The target was the ribosomal protein S18 acetylase RimI-like enzyme.

Target sequence: MTEVPLPLTVRDLTADDLPVCGWAGSGVPRGLDRAARGEADYLVVCGPSGLPLATGGVDWTKHPDAGELYQLHVHELVRSAGVGTVLIAALEQRIRDRGRDRAELGVDVQEPRPQRLYERLGYTAYGSEQVGWDQLQPDGSHRPYTTTATLLRKPLR

Starting binder sequence: MRKLTREDIEKFLEDLKEEAKKNPDPTIYLESALVLEYFFESGKLTFEEFSKRFKKIIKLYRKKQ

The two are predicted to dock like this:
Amino acid sequence: MTEVPLPLTVRDLTADDLPVCGWAGSGVPRGLDRAARGEADYLVVCGPSGLPLATGGVDWTKHPDAGELYQLHVHELVRSAGVGTVLIAALEQRIRDRGRDRAELGVDVQEPRPQRLYERLGYTAYGSEQVGWDQLQPDGSHRPYTTTATLLRKPLR
Amino acid sequence: MRKLTREDIEKFLEDLKEEAKKNPDPTIYLESALVLEYFFESGKLTFEEFSKRFKKIIKLYRKKQ
Repeated sequence: MTEVPLPLTVRDLTADDLPVCGWAGSGVPRGLDRAARGEADYLVVCGPSGLPLATGGVDWTKHPDAGELYQLHVHELVRSAGVGTVLIAALEQRIRDRGRDRAELGVDVQEPRPQRLYERLGYTAYGSEQVGWDQLQPDGSHRPYTTTATLLRKPLR
Repeated sequence: MRKLTREDIEKFLEDLKEEAKKNPDPTIYLESALVLEYFFESGKLTFEEFSKRFKKIIKLYRKKQ
């Protein structure tokens, strides 16, 4: 049987990625800066040409024994197909490599679809918190947005 | 779009590969399609799930043409 190679690679985000990551939102340039300061790792999942198809970070600053996954985005053309699982597995491996034993993340209760995926991947809801950010509007302006995030965690071994 | 056949899939990918030689614009569509095909062939997607997403790529690519 001929093995079919996975057509995806995972690597650190670089400045050269920024012009082709606009679909992932305005948080990607900040993620690059935070990675440069050692506050996070920020990864891209790329197709065969090196073009990013998914992006996401792990934050090292909020939990000394965990990494918090954040800003997880998959390009709409490959959403819900398995690319998000590749991204999450790579971020979890960064947590293990750093010697930490837990992954954390929050899910906006108003955008609940990803929660089923996380639960399939071994995450368990354990709490909630109020969160907020300035949200980009269709007219280019920003408005404050607040919501509740369901907190999920996964032990890593 | 009508029910997707293997011939439809192969023809679309072949066309995209040829267009990608000429310019970079088709690359996101080609590579997205190849990724979907991989997950379908590996058993991570049913044919129905794969077909729905593959048709969306075809539609969006043709709209850009």

All structures and binding effects here were computed, not measured, and may be mistaken.

## Trial 1: Glu31, Leu45 and Arg53

With lysine in place of Glu31 and phenylalanine in place of both Leu45 and Arg53, the binder was predicted to bind far worse than the starting design. Glu31 had hydrogen-bonded to target Ser49, Leu45 had rested on target Ala81, and Arg53 had hydrogen-bonded to the backbone of target Arg79 and Ser80. The variant could not be placed reliably, so the loss of these polar contacts was only a possible cause.

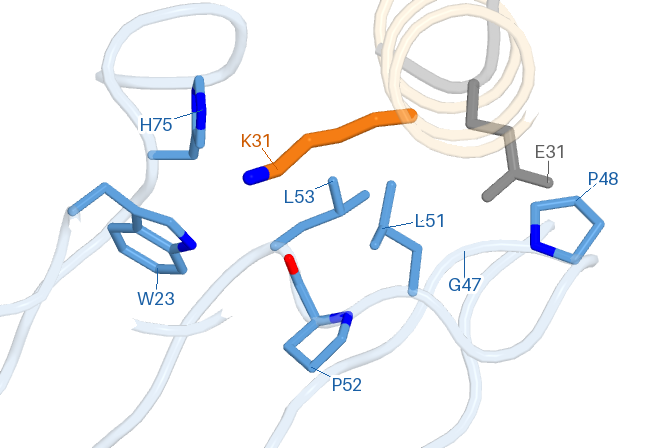
Lysine (orange) in place of Glu31 (gray), overlaid on the earlier pose near target Gly47, Pro48 and Leu51 (blue). Dashes in these pictures mark polar contacts in a single prediction; the discussion ignores those that don't recur across predictions.

## Trial 2: Ile28 and Tyr38

Lysine in place of Ile28 and valine in place of Tyr38 made predicted binding much worse. Ile28 had lain against target Leu51, His75 and Leu77, and Tyr38 along target Val4 to Pro7. No dependable complex emerged, but a charge at one position and a shorter side chain at the other may have suited these largely nonpolar patches poorly.

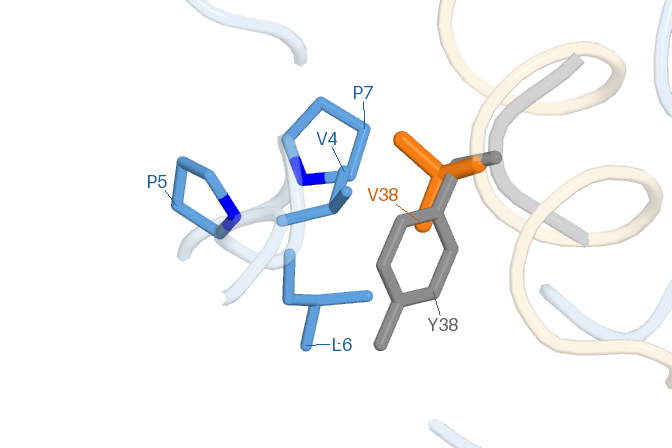
Valine in place of Tyr38, overlaid on the earlier pose beside target Val4 to Pro7.

## Trial 3: Ile28, Glu31 and Arg53

A variant with serine in place of both Ile28 and Arg53, and leucine in place of Glu31, was predicted to bind far worse. Its position on the target was uncertain. Leucine's side chain could not hydrogen-bond to target Ser49, and serine probably lacked the bulk of Ile28 and the reach of Arg53.

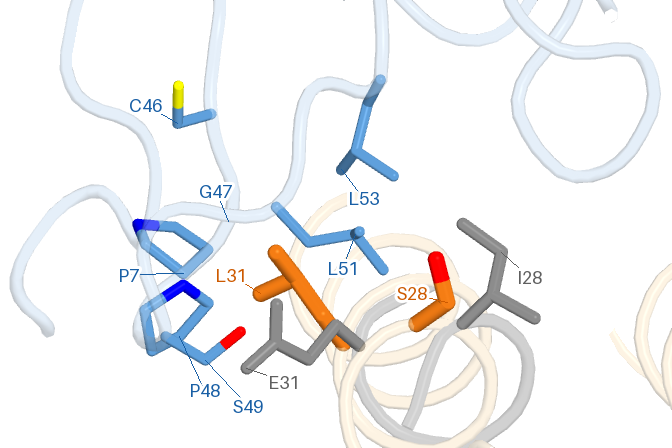
Leucine in place of Glu31 and serine in place of Ile28, overlaid on the earlier pose near target Pro48, Ser49 and Leu51.

## Trial 4: Arg53 and Ile57

Given lysine in place of Arg53 and valine in place of Ile57, the binder was predicted to bind better and became the best design so far. Lys53 kept the hydrogen bond to the target's Arg79 backbone, gave up the one to Ser80, and touched Ala81 as well as Ser80. Val57 still met target Leu77, although binder Ile28 no longer did. Both replacements preserved the original chemistry in a smaller side chain, perhaps easing the fit, but neither was tested alone.

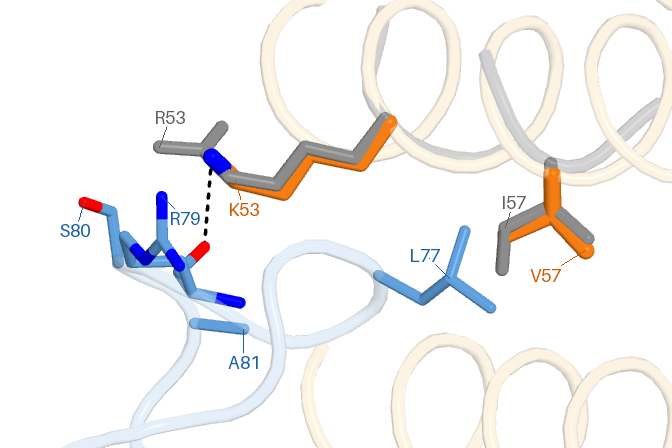
Lysine in place of Arg53 and valine in place of Ile57, with target Leu77 and Arg79 to Ala81.

## Trial 5: Ile28, Tyr29 and Leu60

Leucine in place of Ile28, valine in place of Tyr29 and arginine in place of Leu60 gave a variant predicted to bind far worse than the best design so far. Leu28 and Arg60 both reached target Leu77, but Val29 lost the contact that tyrosine had made there. Binder Tyr38 also left target Val4, and binder Lys56 lost its salt bridge to target Glu76. These losses may have outweighed the gains.

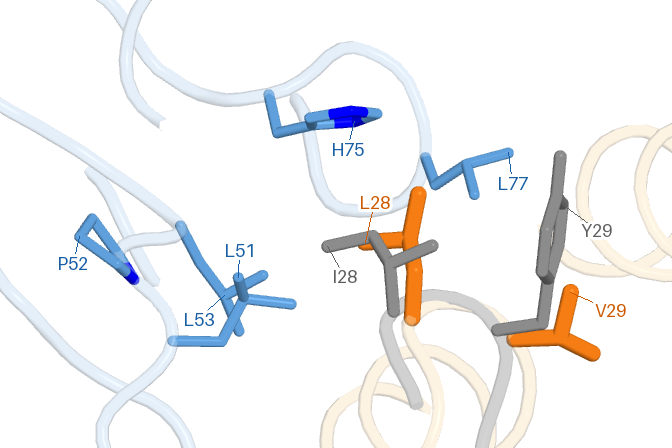
Leucine in place of Ile28 and valine in place of Tyr29, with target Leu51, His75 and Leu77.

## Trial 6: Glu31, Leu36 and Lys53

This trial put lysine in place of Glu31, phenylalanine in place of Leu36 and arginine in place of Lys53, and predicted binding fell sharply. The new contacts could not be established. Since arginine had been accommodated in the starting design, suspicion fell more on the charge reversal beside target Gly47 to Ser49, or on the larger side chain near target Val78.

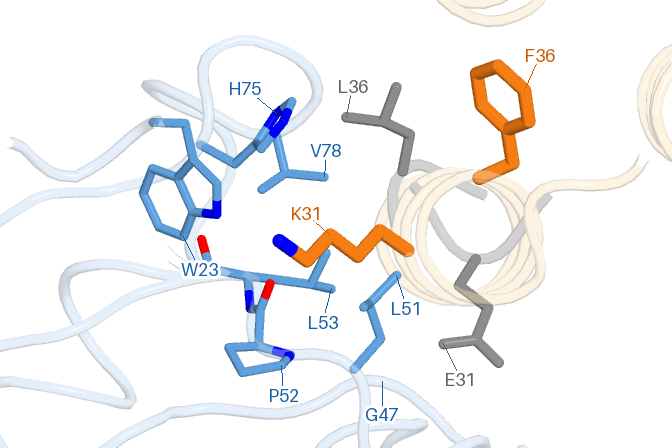
Lysine in place of Glu31 and phenylalanine in place of Leu36, overlaid on the earlier pose near target Gly47, Leu51 and Val78.

## Trial 7: Val35, Phe39 and Lys53

With tyrosine in place of Val35, alanine in place of Phe39 and serine in place of Lys53, the binder was predicted to bind worse. Tyr35 extended to target Ala81 and Val83 and hydrogen-bonded to the Ala81 backbone, while binder Lys56 and Leu60 gained packing on target Glu76. However, Ala39 gave up nearly all of phenylalanine's contact with target Leu8, Ala81 and Gly82, and Ser53 lost the hydrogen bond to target Arg79. The added contacts apparently could not offset the shortened side chains.

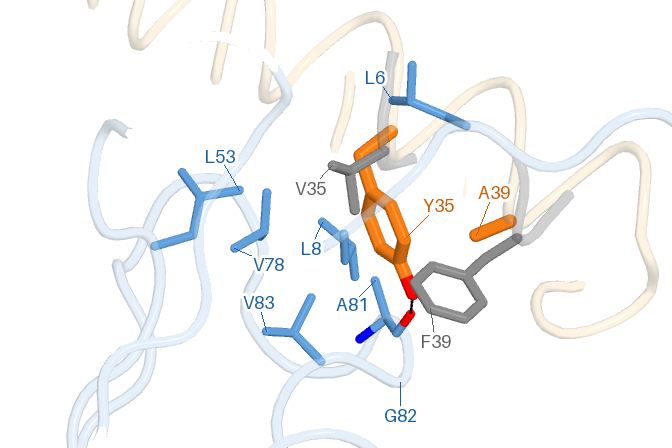
Tyrosine in place of Val35 and alanine in place of Phe39, with target Leu8, Val78, Ala81 and Val83.

## Trial 8: Ser32 and Phe39

Tryptophan in place of Ser32 and threonine in place of Phe39 led to far worse predicted binding. No trustworthy arrangement was found. Tryptophan may have crowded target Leu77, where serine had fitted, and the small, polar threonine may have left target Leu8 poorly covered.

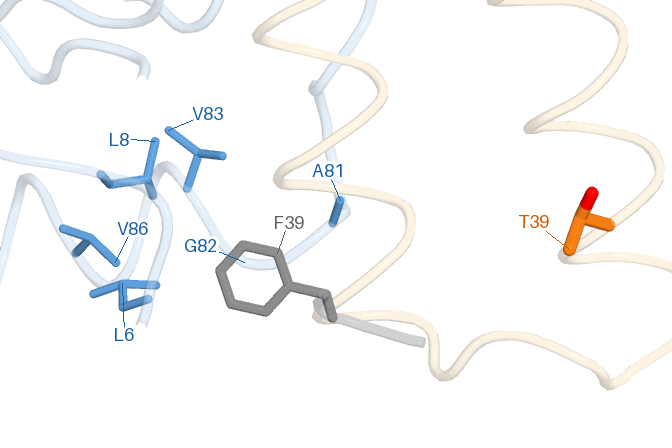
Threonine in place of Phe39, overlaid on the earlier pose near target Leu8, Ala81 and Gly82.

## Trial 9: Tyr38 and Leu45

Carrying tryptophan in place of Tyr38 and lysine in place of Leu45, the binder was predicted to bind much worse. Its placement remained unresolved. The broader ring might have fitted badly along target Val4 to Pro7, while lysine brought a charge to the binder loop that had made a nonpolar contact with target Ala81.

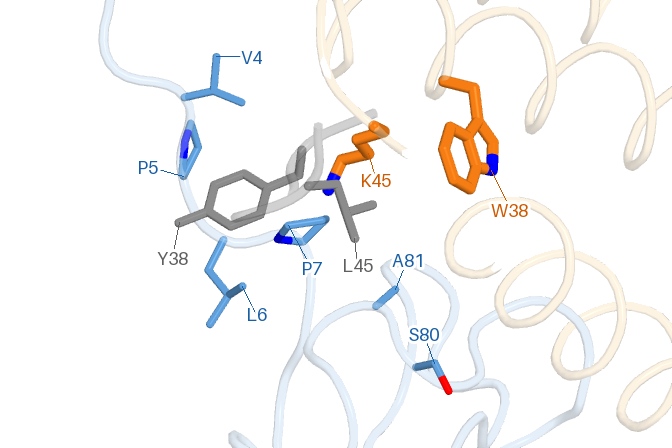
Tryptophan in place of Tyr38 and lysine in place of Leu45, overlaid on the earlier pose near target Val4 to Pro7 and Ala81.

## Trial 10: Leu36 and Glu41

Glutamate in place of Leu36, together with isoleucine in place of Glu41, greatly weakened predicted binding. Leu36 had only grazed target Leu77, Val78 and Ala81, and Glu41 had scarcely reached target Val4, so the old contacts explained little. Without a reliable complex, the cost of a charge near that nonpolar patch remained conjecture.

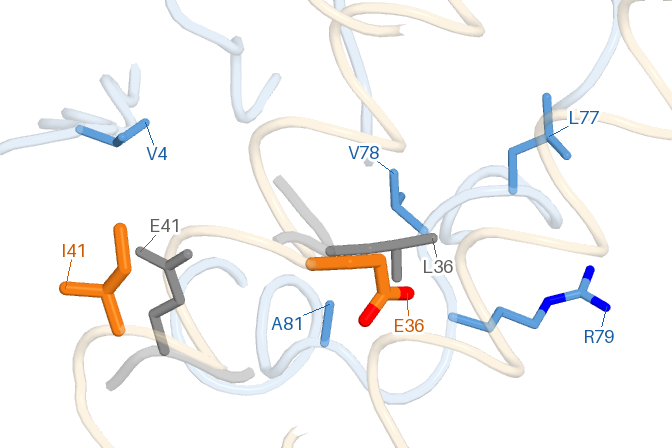
Glutamate in place of Leu36 and isoleucine in place of Glu41, with target Val4, Leu77, Val78 and Ala81.

## Trial 11: Leu34 and Phe39

The variant with lysine in place of Leu34 and valine in place of Phe39 was predicted to bind far worse. Position 34 remained marginal to the interface. Val39 touched target Leu6 and Ala81 but no longer Leu8 or Gly82, and binder Leu45 parted from target Ala81. Binder Glu31 and Leu60 gained contacts with target Leu51 and Leu77, respectively. The result suggested that position 39 needed size as well as nonpolar character, though Lys34 may have contributed.

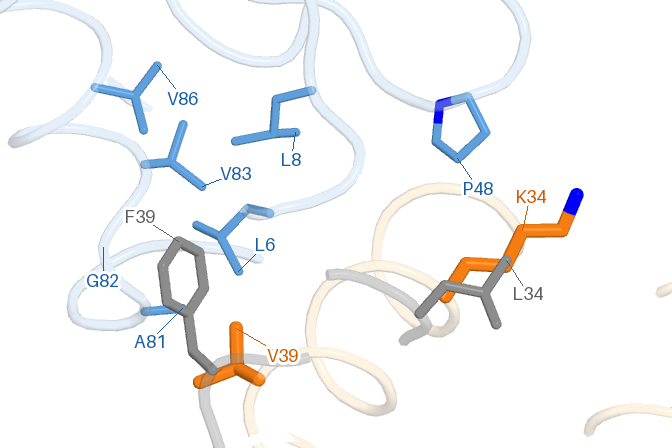
Valine in place of Phe39 and lysine in place of Leu34, with target Leu6, Leu8, Pro48 and Ala81.

## Trial 13: Glu31 and Ser42 is preceded by Trial 12

Tyrosine in place of both Ile28 and Phe39, with phenylalanine in place of Val57, gave much worse predicted binding in trial 12. The variant had no well-defined position. Every replacement added bulk, so crowding was plausible, whether beside target Leu51 and His75, around Leu8, or at Leu77.

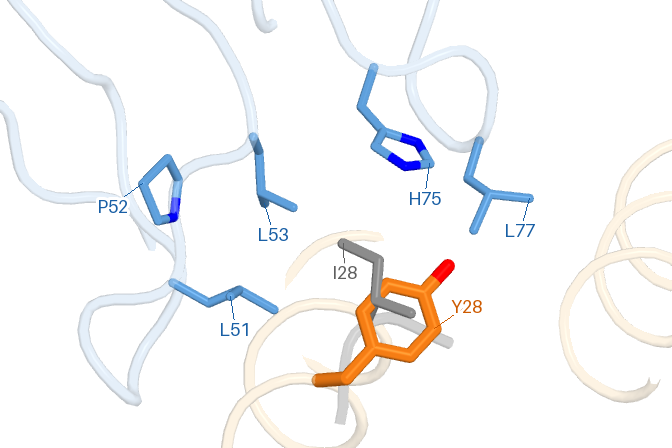
Tyrosine in place of Ile28, overlaid on the earlier pose near target Leu51, His75 and Leu77.

## Trial 13: Glu31 and Ser42

With aspartate in place of Glu31 and alanine in place of Ser42, the binder was predicted to bind better, and both replacements were carried forward. Asp31 retained the packing along target Gly47 to Ser49 and the hydrogen bonds to Ser49. Binder Thr27 newly met target Leu51, and binder Leu34 met target Pro48, perhaps because the shorter acid let the helix approach. Ala42 made no lasting target contact, but might have stabilized that helix.

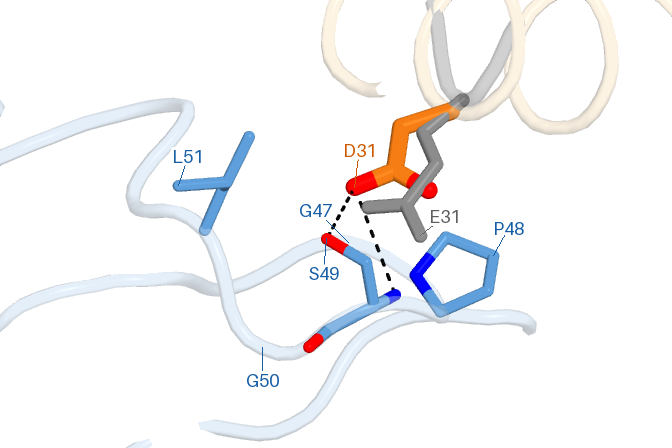
Aspartate in place of Glu31, with target Gly47 to Leu51.

## Trial 14: Glu10, Leu34 and Tyr38

Proline in place of Glu10 and phenylalanine in place of both Leu34 and Tyr38 produced a variant predicted to bind far worse than the best design so far. Phe34 only brushed target Pro48, and Phe38 kept target Leu6 and Pro7 but lost Pro5. Position 10 lay outside the interface, yet proline, which lacks a backbone amide hydrogen, could have disrupted the binder's first helix.

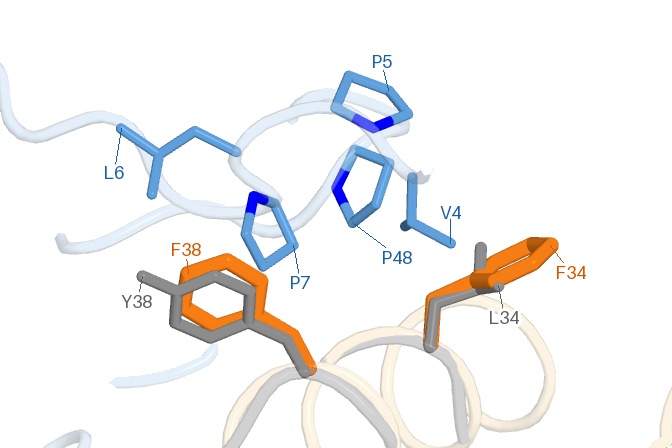
Phenylalanine in place of both Tyr38 and Leu34, with target Val4 to Pro7 and Pro48.

## Trial 15: Asp15, Thr27 and Phe40

Glutamate in place of Asp15, leucine in place of Thr27 and tyrosine in place of Phe40 improved predicted binding, making this the best design so far. Leu27 lay against target Ser49, whereas threonine had touched Leu51. Binder Leu36 gained target Val78, and binder Leu34 lost target Pro48. Positions 15 and 40 had no persistent target contact before or after, and these small shifts did not clearly explain the gain.

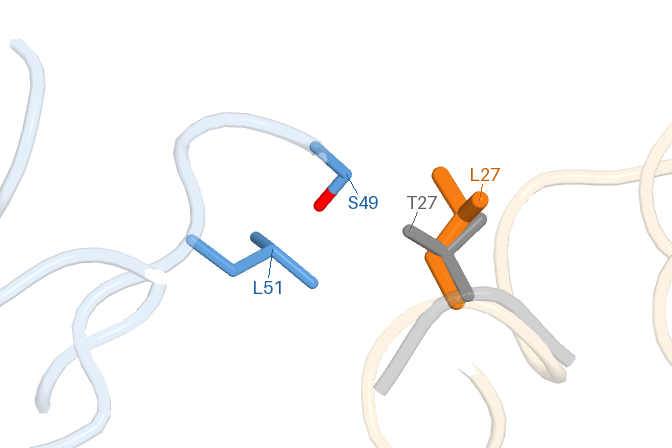
Leucine in place of Thr27, with target Ser49 and Leu51.

## Trial 16: Leu13 and Leu60

With isoleucine in place of Leu13 and lysine in place of Leu60, the binder was predicted to bind about as well as the best design so far, and neither replacement was kept. Position 13 stayed outside the interface. Lys60 maintained contact with target Leu77 and added a salt bridge to target Glu76, while binder Leu34 regained target Pro48. The salt bridge may have done little more than repay the cost of drawing its charges out of water.

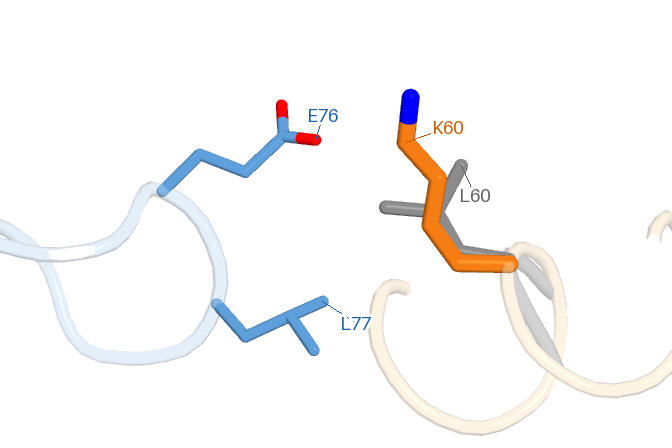
Lysine in place of Leu60, with target Glu76 and Leu77.

## Trial 17: Tyr38 and Leu45

Valine in place of both Tyr38 and Leu45 left the binder predicted to bind worse. Val38 held target Leu6 and Pro7 but missed Val4, and Val45 no longer reached target Ala81. Binder Lys53 also lost its packing against target Ser80 and Ala81, although binder Leu34 regained target Pro48. Valine was probably too short at one or both positions.

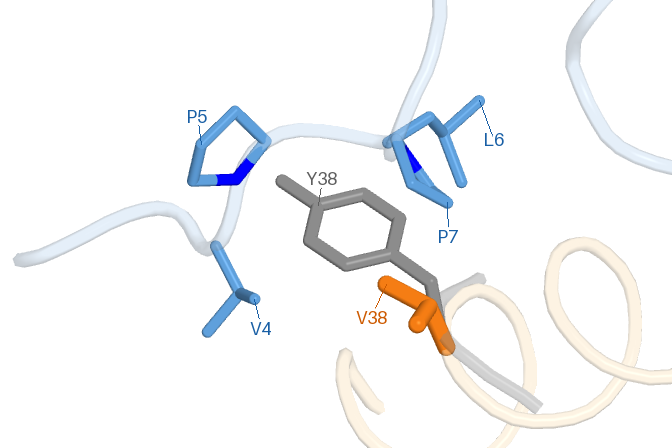
Valine in place of Tyr38, with target Val4 to Pro7.

## The resulting design

The best design overall came from trial 15 and was predicted to bind far better than the start, with a confidently modelled interface. It carried Lys53 and Val57 from trial 4, Asp31 and Ala42 from trial 13, and Glu15, Leu27 and Tyr40 from trial 15.

Final binder sequence: MRKLTREDIEKFLEELKEEAKKNPDPLIYLDSALVLEYFYEAGKLTFEEFSKKFKKVIKLYRKKQ

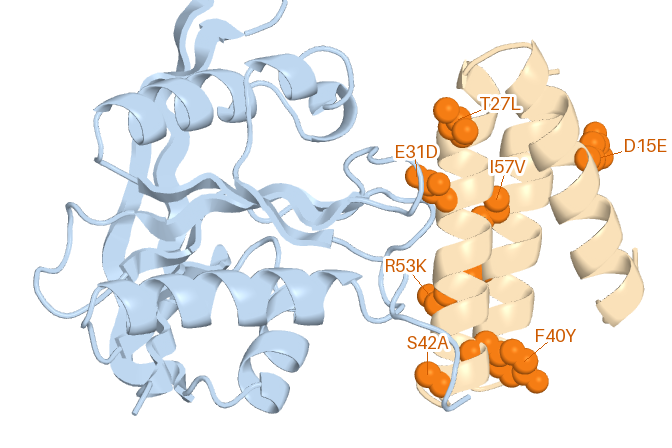
The final complex, with the target pale blue, the binder pale orange and side chains that differ from the start as orange spheres.

The predictions favored a largely nonpolar face on the binder's second helix: Ile28 against target Leu51 and His75, Val35 and Leu36 against target Val78, and the aromatic Tyr29, Tyr38 and Phe39 against target Leu77, Pro7 and Leu8, respectively. Small Ser32 and aliphatic Val57 and Leu60 also met target Leu77, while Leu45 reached target Ala81. The favored polar contacts were a short acid at position 31 for target Ser49, lysine at 53 for the target backbone at Arg79 and Ser80, and Lys56 for target Glu76.

Variants fared worse in the predictions when they shrank those aromatic residues, put lysine at 31, introduced charge at 28, 34, 36 or 45, or added large rings at 28, 32 or 57. Because replacements always came in groups, these preferences remained inferences for any single position.